A histidine at the end of a strand, the second of two in a row, marks the site on this target, a serine hydrolase from Actinomycetota. All structures and binding effects here are a model's plausible guesses, not measurements.

Target: MSVDDEEGWRQLPMMLESDGSEWSIAITSTASDGTDLRRVSLHHNASTVLSTASVGKLVLLAEVAHGICDGGIDPTERLVRTSAEAVSDSGIWQYLDANALTIHDAAVLVSATSDNLATNVLLRRIGLDRLTTTTARLGLGTIELHDYVRDHRGPSDPSRLSSGSAVDLSRLFARIGSGALGSPEESRMLSGWLALNTDLSMVASAFDLDPLAHTGPSTGVSLINKTGTDDGVRADCGLVSRDSGQVAYAAIANWEPANADERAAVMRDMRAIGVLVRHLSDQLESGRHS

Starting minibinder: MGLEVDIETGKGTRIRIILEEEDGKIKVTIIKEKDGEVYETTNYGKKNTVTIEFDDDDDDDDNNLLLLLLIALALLKKLLNVNVKVFIKE

Co-folded model of the target and the binder:
């Protein structure tokens, strides 16, 4: 058989265009019903710790969910924003007339729009120091939220908002899906919030869901995710669920911000990774050997 | 570093595919474990090209494994700028 024989190959996206980027990628497909493909794991530099921008807000959301579920936090408690939390970029609370939101509503905004103002207000209420305990309690490994969201970071500030490895982030989502991140109730609460995310532009884009309604061409696909976006950073981690199993994923890319063309290449590669995640999800449903 | 794919089937077969760069060459290791027996092959390629021979002599398990191998290798090509050519031996 010749080395050039491509008979039997599937049509897949061509060119890796993001060769100026450092990646960390982890994908784990787990069948629940004993299909022939019980578990598939794909790792590429999956233990490499990279900057994850807003993905680290997951640690905050996990602590809020824990406090609500154990009774230490009242989800209807109203939080008044102040000038101390003011920050630009992601989110919509900065554009609303409401000067106070409930803890639940703030968590929804963080999940749905990566809301920076809501993040800072929740951090004031919860305490950034508490999140070190959260990370340890939940065994989150390398996942860290280092700081409040800032428009500008000076020399005395942490150099990045958050960091983590793809293997730890994909594992976090797998545990949410199995009810094993904290209690089952905590996992369900987190899953419900993360299902509201309107940023389906990266890995999730391969599922062709409406970003607002989350409806799409296929039935039976449930997707939750959290994205991160900053100069030189793109990250998407999430979970695709079906009756017969799940696919947890994380893809993190870092590059030099001065390389302006690299973002577009990263975004195309994010979709290519999403095509793989979609194929693994489809294989769970096909159940070709069960 | 490189790429690792780990596949476990419901029939007790485990396949690991490890692609890494070693001394400027591409090294691909395929480890198949079935019924307590381990089979390992190692292939070396030039700068960004590696050739892999896959022996398809098992029953229906191989069709699913071949599909996943092809998907993983296409992702390798996409992510690592590596040309991969696969021979399927009858």
């Amino acid at each position: 058989m010749s080395v050039d024989d491509e008979e039997g190959w599937r049509q897949l996206p061509m060119m890796l265009e993001s060769d100026g980027s450092e990646w960390s990628i982890a994908i784990t497909s787990t069948a629940s019903d004993g299909t022939d493909l019980r578990r598939v794991s794909l790792h590429h530099n999956a233990s490499t710790v990279l900057s994850t921008a807003s993905v680290g807000k997951l640690v905050l959301l996990a602590e809020v969910a824990h406090g609500i579920c154990d009774g230490g936090i009242d989800p209807t408690e109203r939080l008044v924003r102040t000038s101390a939390e003011a920050v630009s970029d992601s989110g919509i609370w900065q554009y609303l007339d409401a000067n106070a939101l409930t803890i639940h509503d703030a968590a929804v905004l963080v999940s749905a729009t990566s809301d920076n103002l809501a993040t800072n207000v929740l951090l004031r209420r919860i305490g950034l120091d508490r999140l070190t305990t959260t990370t340890a309690r939940l065994g989150l490994g390398t996942i860290e939220l280092h700081d409040y969201v800032r428009d500008h970071r000076g020399p005395s500030d942490p150099s990045r908002l958050s960091s983590g490895s793809a293997v730890d982030l994909s594992r976090l989502f797998a545990r949410i899906g199995s009810g094993a991140l904290g209690s089952p109730e905590e996992s369900r609460m987190l899953s419900g919030w993360l299902a509201l995310n309107t940023d389906l532009s990266m890995v999730a884009s391969a599922f062709d869901l409406d970003p607002l309604a989350h409806t799409g061409p296929s039935t039976g696909v449930s997707l939750i995710n959290k994205t991160g976006t900053d100069d030189g950073v793109r990250a998407d981690c999430g979970l695709v669920s079906r009756d017969s199993g799940q696919v947890a994923y994380a893809a993190i890319a870092n590059w030099e911000p001065a390389n302006a063309d690299e973002r577009a290449a990263v975004m195309r590669d994010m979709r290519a990774i999403g095509v793989l995640v979609r194929h693994l999800s489809d294989q769970l449903e096909s159940g070709r050997h069960s | 570093m490189g790429l690792e794919v780990d596949i476990e089937t419901g029939k007790g077969t485990r396949i690991r595919i490890i692609l890494e760069e070693e001394d400027g060459k591409i090294k691909v290791t395929i480890i198949k474990e079935k019924d307590g027996e381990v089979y390992e092959t190692t292939n070396y390629g030039k700068k960004n090209t590696v050739t892999i021979e896959f022996d398809d002599d098992d029953d229906d398990d191989d069709n699913n494994l071949l599909l996943l191998l092809l998907i993983a290798l296409a992702l390798l090509k996409k992510l690592l700028n590596v040309n991969v050519k696969v021979f399927i031996k009858e």

The binder's first strand pairs with the target backbone from R38 toward that histidine, H44, while its helix covers nearby hydrophobic residues. Changes always refer to the binder, and the starting design is the first running best.

Q: Would G10D+L68A bind any differently from the running best?

A: No, essentially no differently, as predicted. D10 keeps the backbone bond to target D36 and hydrogen-bonds to target H289, but brings like charges together. A68 gives up packing against target V40 and L280. Gains and losses may cancel in the shifted pose.

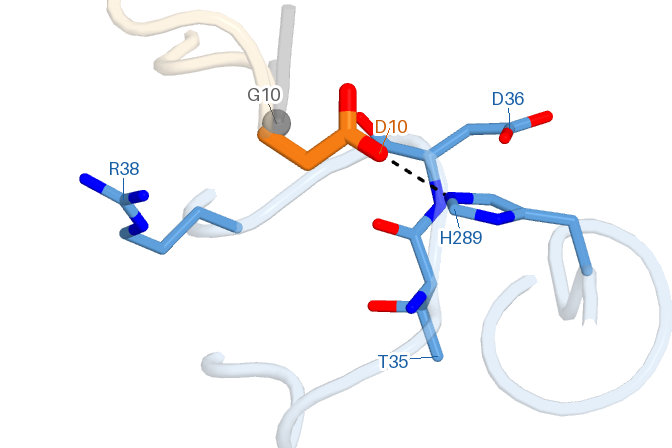
G10D near target T35, D36, R38 and H289, with old in gray, new in orange and target residues in blue. Only one of the repeated predictions is pictured each time, with dashes for its possible hydrogen bonds; some don't hold up in repeat predictions, and the text doesn't count them.

Q: Should L68F+L80Y be considered a gain-of-binding variant?

A: No, predicted binding is neutral. The pose shifts, and F68 retains target V40 but loses L37 and L280. Y80 packs against and hydrogen-bonds to target H44, perhaps compensating.

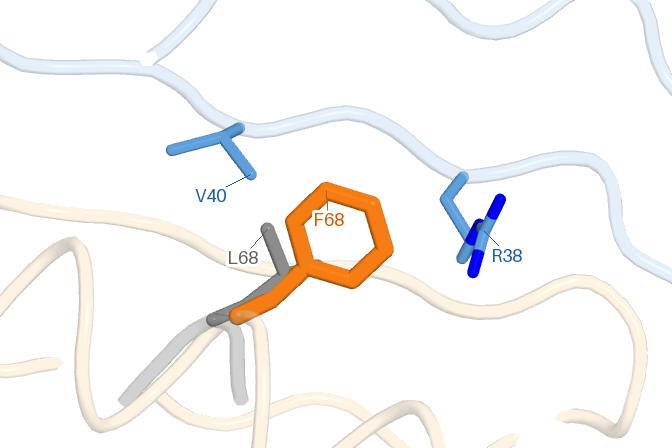
L68F near target R38 and V40, with the old binder overlaid on the new pose.

Q: Does L70F+L79Y strengthen or weaken the complex?

A: It does neither in the model. As the binder moves, position 70 trades target W9 for M1, and position 79 trades target L16 and I25 for H44. The rings apparently just exchange partners.

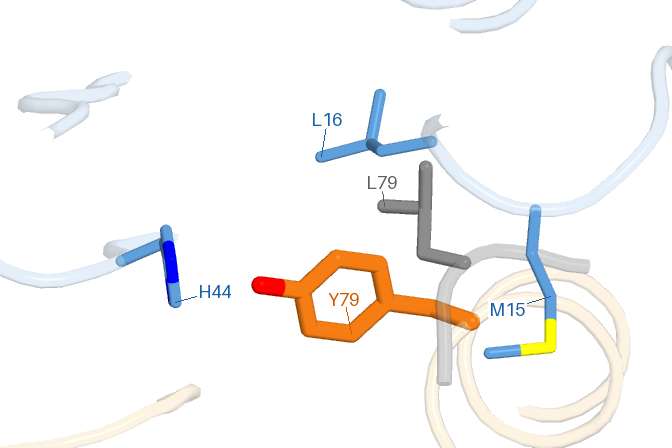
L79Y near target M15, L16 and H44, with the old binder overlaid on the new pose.

Q: Should I expect L3Q+F87Y to boost binding?

A: No, expect no change. Q3 replaces packing against target L42 with a hydrogen bond to H44, while binder G2 loses its own bond to that histidine. Y87 lets go of target M1 and V3.

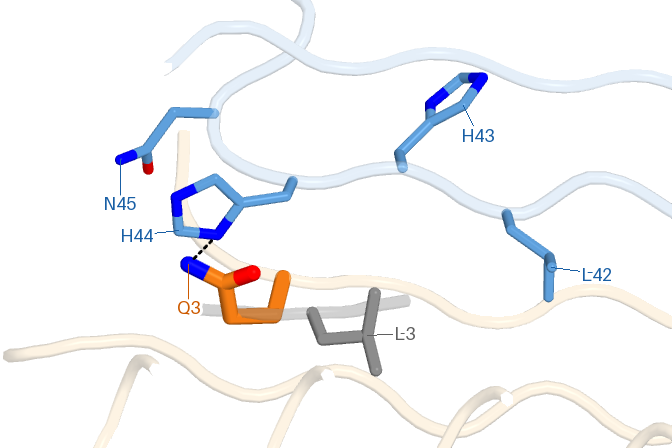
L3Q beside target L42 through N45.

Q: Is L79T harmful or helpful to the complex?

A: Neither; the prediction is roughly neutral. The smaller, more polar threonine leaves target L16 and I25 for H44 in a shifted pose, suggesting that leucine is dispensable here.

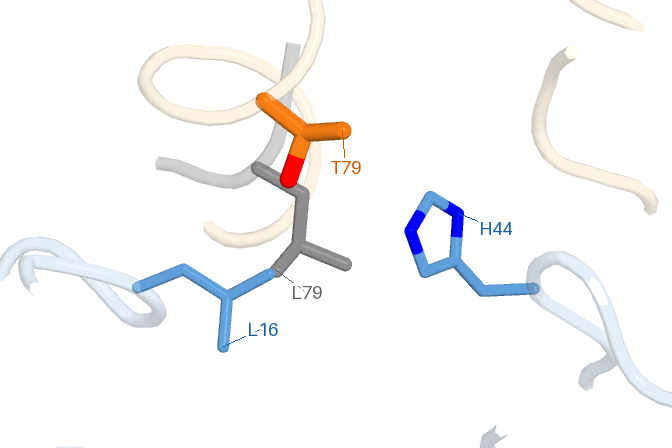
L79T near target L16 and H44, with the old binder overlaid on the new pose.

Q: Would T9N+K85R bind any differently from the running best?

A: No, computed binding is essentially the same. N9 only grazes target D36, where threonine packs, and R85 forms a salt bridge with target D4. The pose shifts and binder L79 loses target L16, possibly offsetting that bridge.

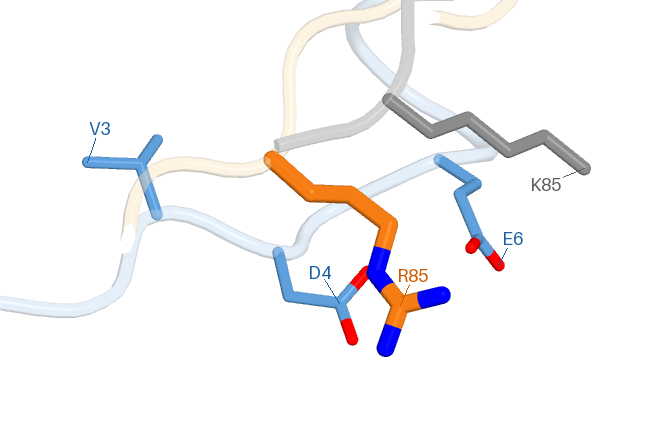
K85R near target V3, D4 and E6.

Q: Should L76F be considered a gain-of-binding variant?

A: Yes, it gains predicted binding and becomes the running best. Leucine here has no lasting contact, whereas phenylalanine reaches target L16, I25, L42 and H44. This single change earns the credit, probably because the larger ring fills a mostly hydrophobic patch.

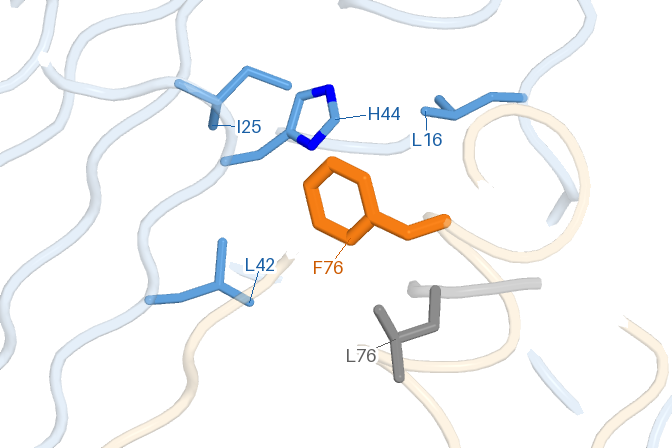
L76F among target L16, I25, L42 and H44.

Q: Does A72R+K85M strengthen or weaken the complex?

A: It weakens the modelled complex. In the running best, A72 just brushes target L42 and K85 has no stable partner. The variant cannot be placed reliably, so contacts offer no explanation, though a long, charged arginine may fit poorly beside leucine.

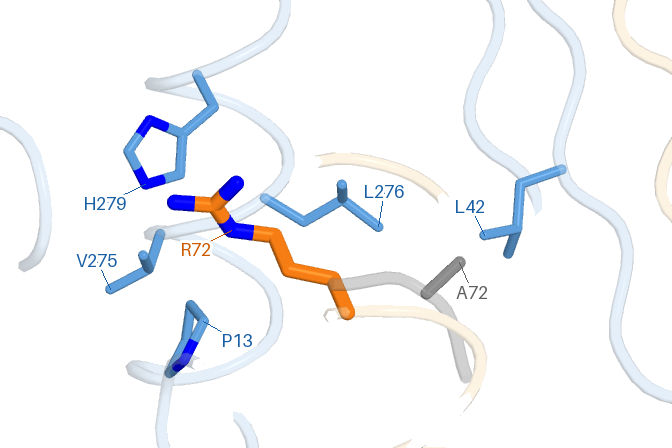
A72R overlaid on the earlier pose, near target P13, L42, L276 and H279.

Q: Should I expect R14P+F87R to boost binding?

A: No, expect a decline. Beforehand, F87 rests against target S2 and R14 makes no consistent contact; afterward, the pose is uncertain. Proline lacks a backbone NH and may disrupt the binder's second strand, but neither change is tested alone.

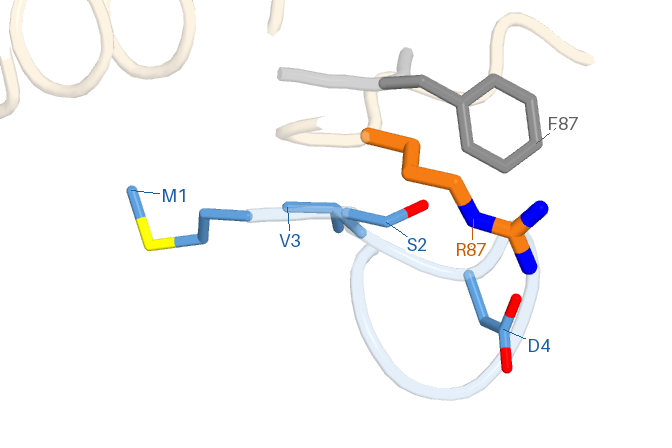
F87R overlaid on the earlier pose, near target M1 through D4.

Q: Is D61T+L67E harmful or helpful to the complex?

A: Helpful, by prediction, and both changes join L76F in the running best. Neither original residue holds the target. E67 now lies against target H279, and binder L75 gains a backbone bond with target L16. T61 stays unengaged, although removing a charge from an acidic loop could matter too.

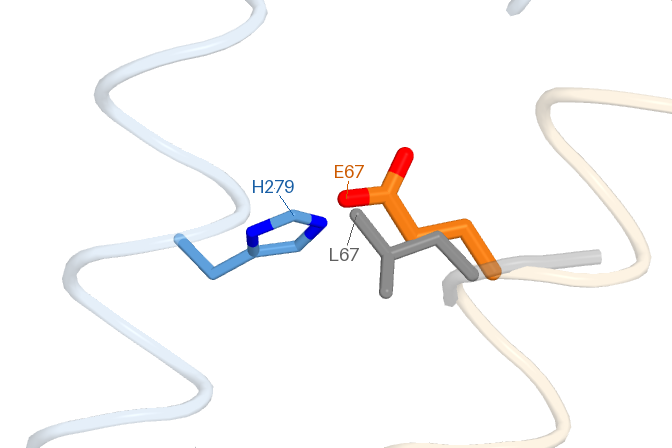
L67E beside target H279.

Q: Would L75W+N83Y bind any differently from the running best?

A: Yes, more weakly, the model predicts. W75 reaches target I25, I27 and L42 but loses the backbone bond to L16, and binder F76 loses target L16 and I25. Position 83 remains peripheral. The bulky indole may be crowding its neighbor out.

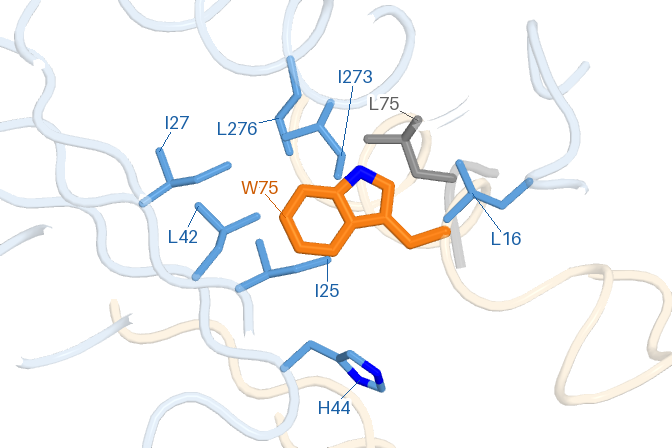
L75W among target L16, I25, I27, L42 and L276.

Q: Should K78I+L79F be considered a gain-of-binding variant?

A: No, it loses predicted binding. I78 cannot keep lysine's salt bridge to target D19, while F79 adds target I25 and H44 to its contacts. The lost bridge and a shifted pose may outweigh the extra packing.

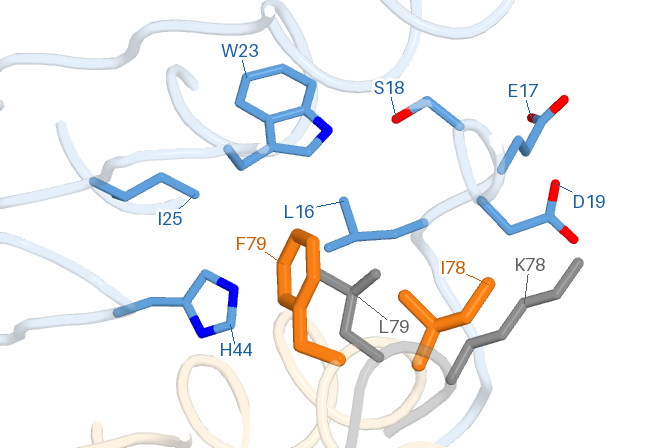
K78I+L79F near target L16, D19, W23, I25 and H44.

Q: Does M1S+L3S strengthen or weaken the complex?

A: It greatly strengthens the predicted complex, and both changes enter the running best. S3 trades packing against target L42 for a hydrogen bond to H44, while position 1 still only skims target N45. The pose shifts, and binder G2 exchanges its bond to target H44 for bonds to N45. Since Q3 also bonds to that histidine in a neutral design, the extended strand pairing may be what matters.

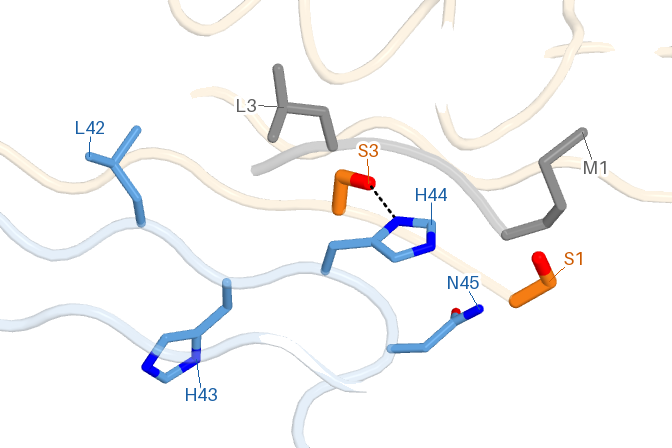
M1S+L3S beside target L42 through N45.

Q: Should I expect S3N+A72R to boost binding?

A: No, expect a steep decline. N3 keeps the bond to target H44, and R72 presses against target L42, which alanine hardly reaches. The binder moves, losing a bond from its G2 to target N45 and contact between its L65 and target L37. A72R appears in two losing designs, making it suspect, but is never isolated.

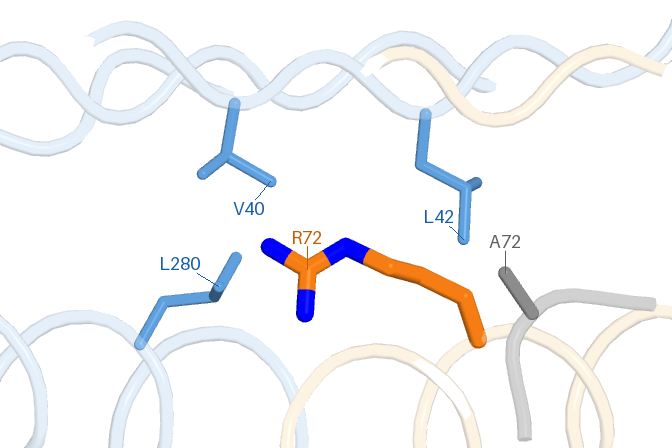
A72R near target V40, L42 and L280.

The best design overall is M1S+L3S+D61T+L67E+L76F, predicted to bind far better than the start: SGSEVDIETGKGTRIRIILEEEDGKIKVTIIKEKDGEVYETTNYGKKNTVTIEFDDDDDDTDNNLLELLLIALALFKKLLNVNVKVFIKE

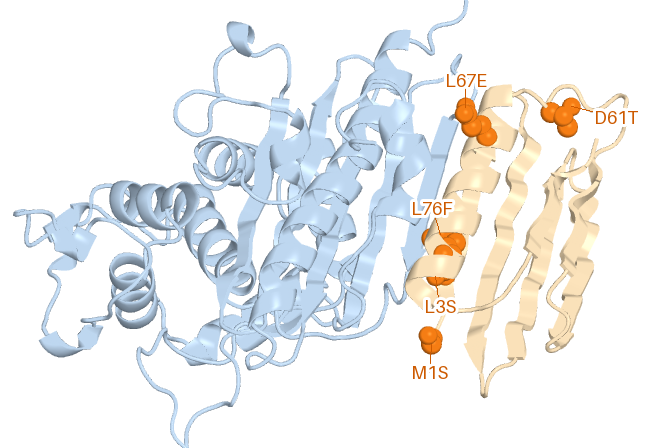
The final complex, with the target pale blue, the binder pale orange and changed side chains as orange spheres.

The predictions favor a binder whose G2, E4, D6, E8 and G10 pair backbone to backbone with the target between N45 and D36. Hydrophobic binder V5 and I7 cover target L42 and V40, and small polar residues at positions 1 and 3 are favored together. On the binder's helix, the clearest preference is phenylalanine at 76, which ends up against target L42. Aliphatic side chains at 65, 68, 71 and 75 supply further packing, and acidic E67 finishes in a salt bridge with target R10. Binder position 79 is more tolerant.

The predictions argue against arginine at binder position 72, tryptophan at 75, isoleucine replacing K78 and proline in the second strand, though each warning rests on paired changes.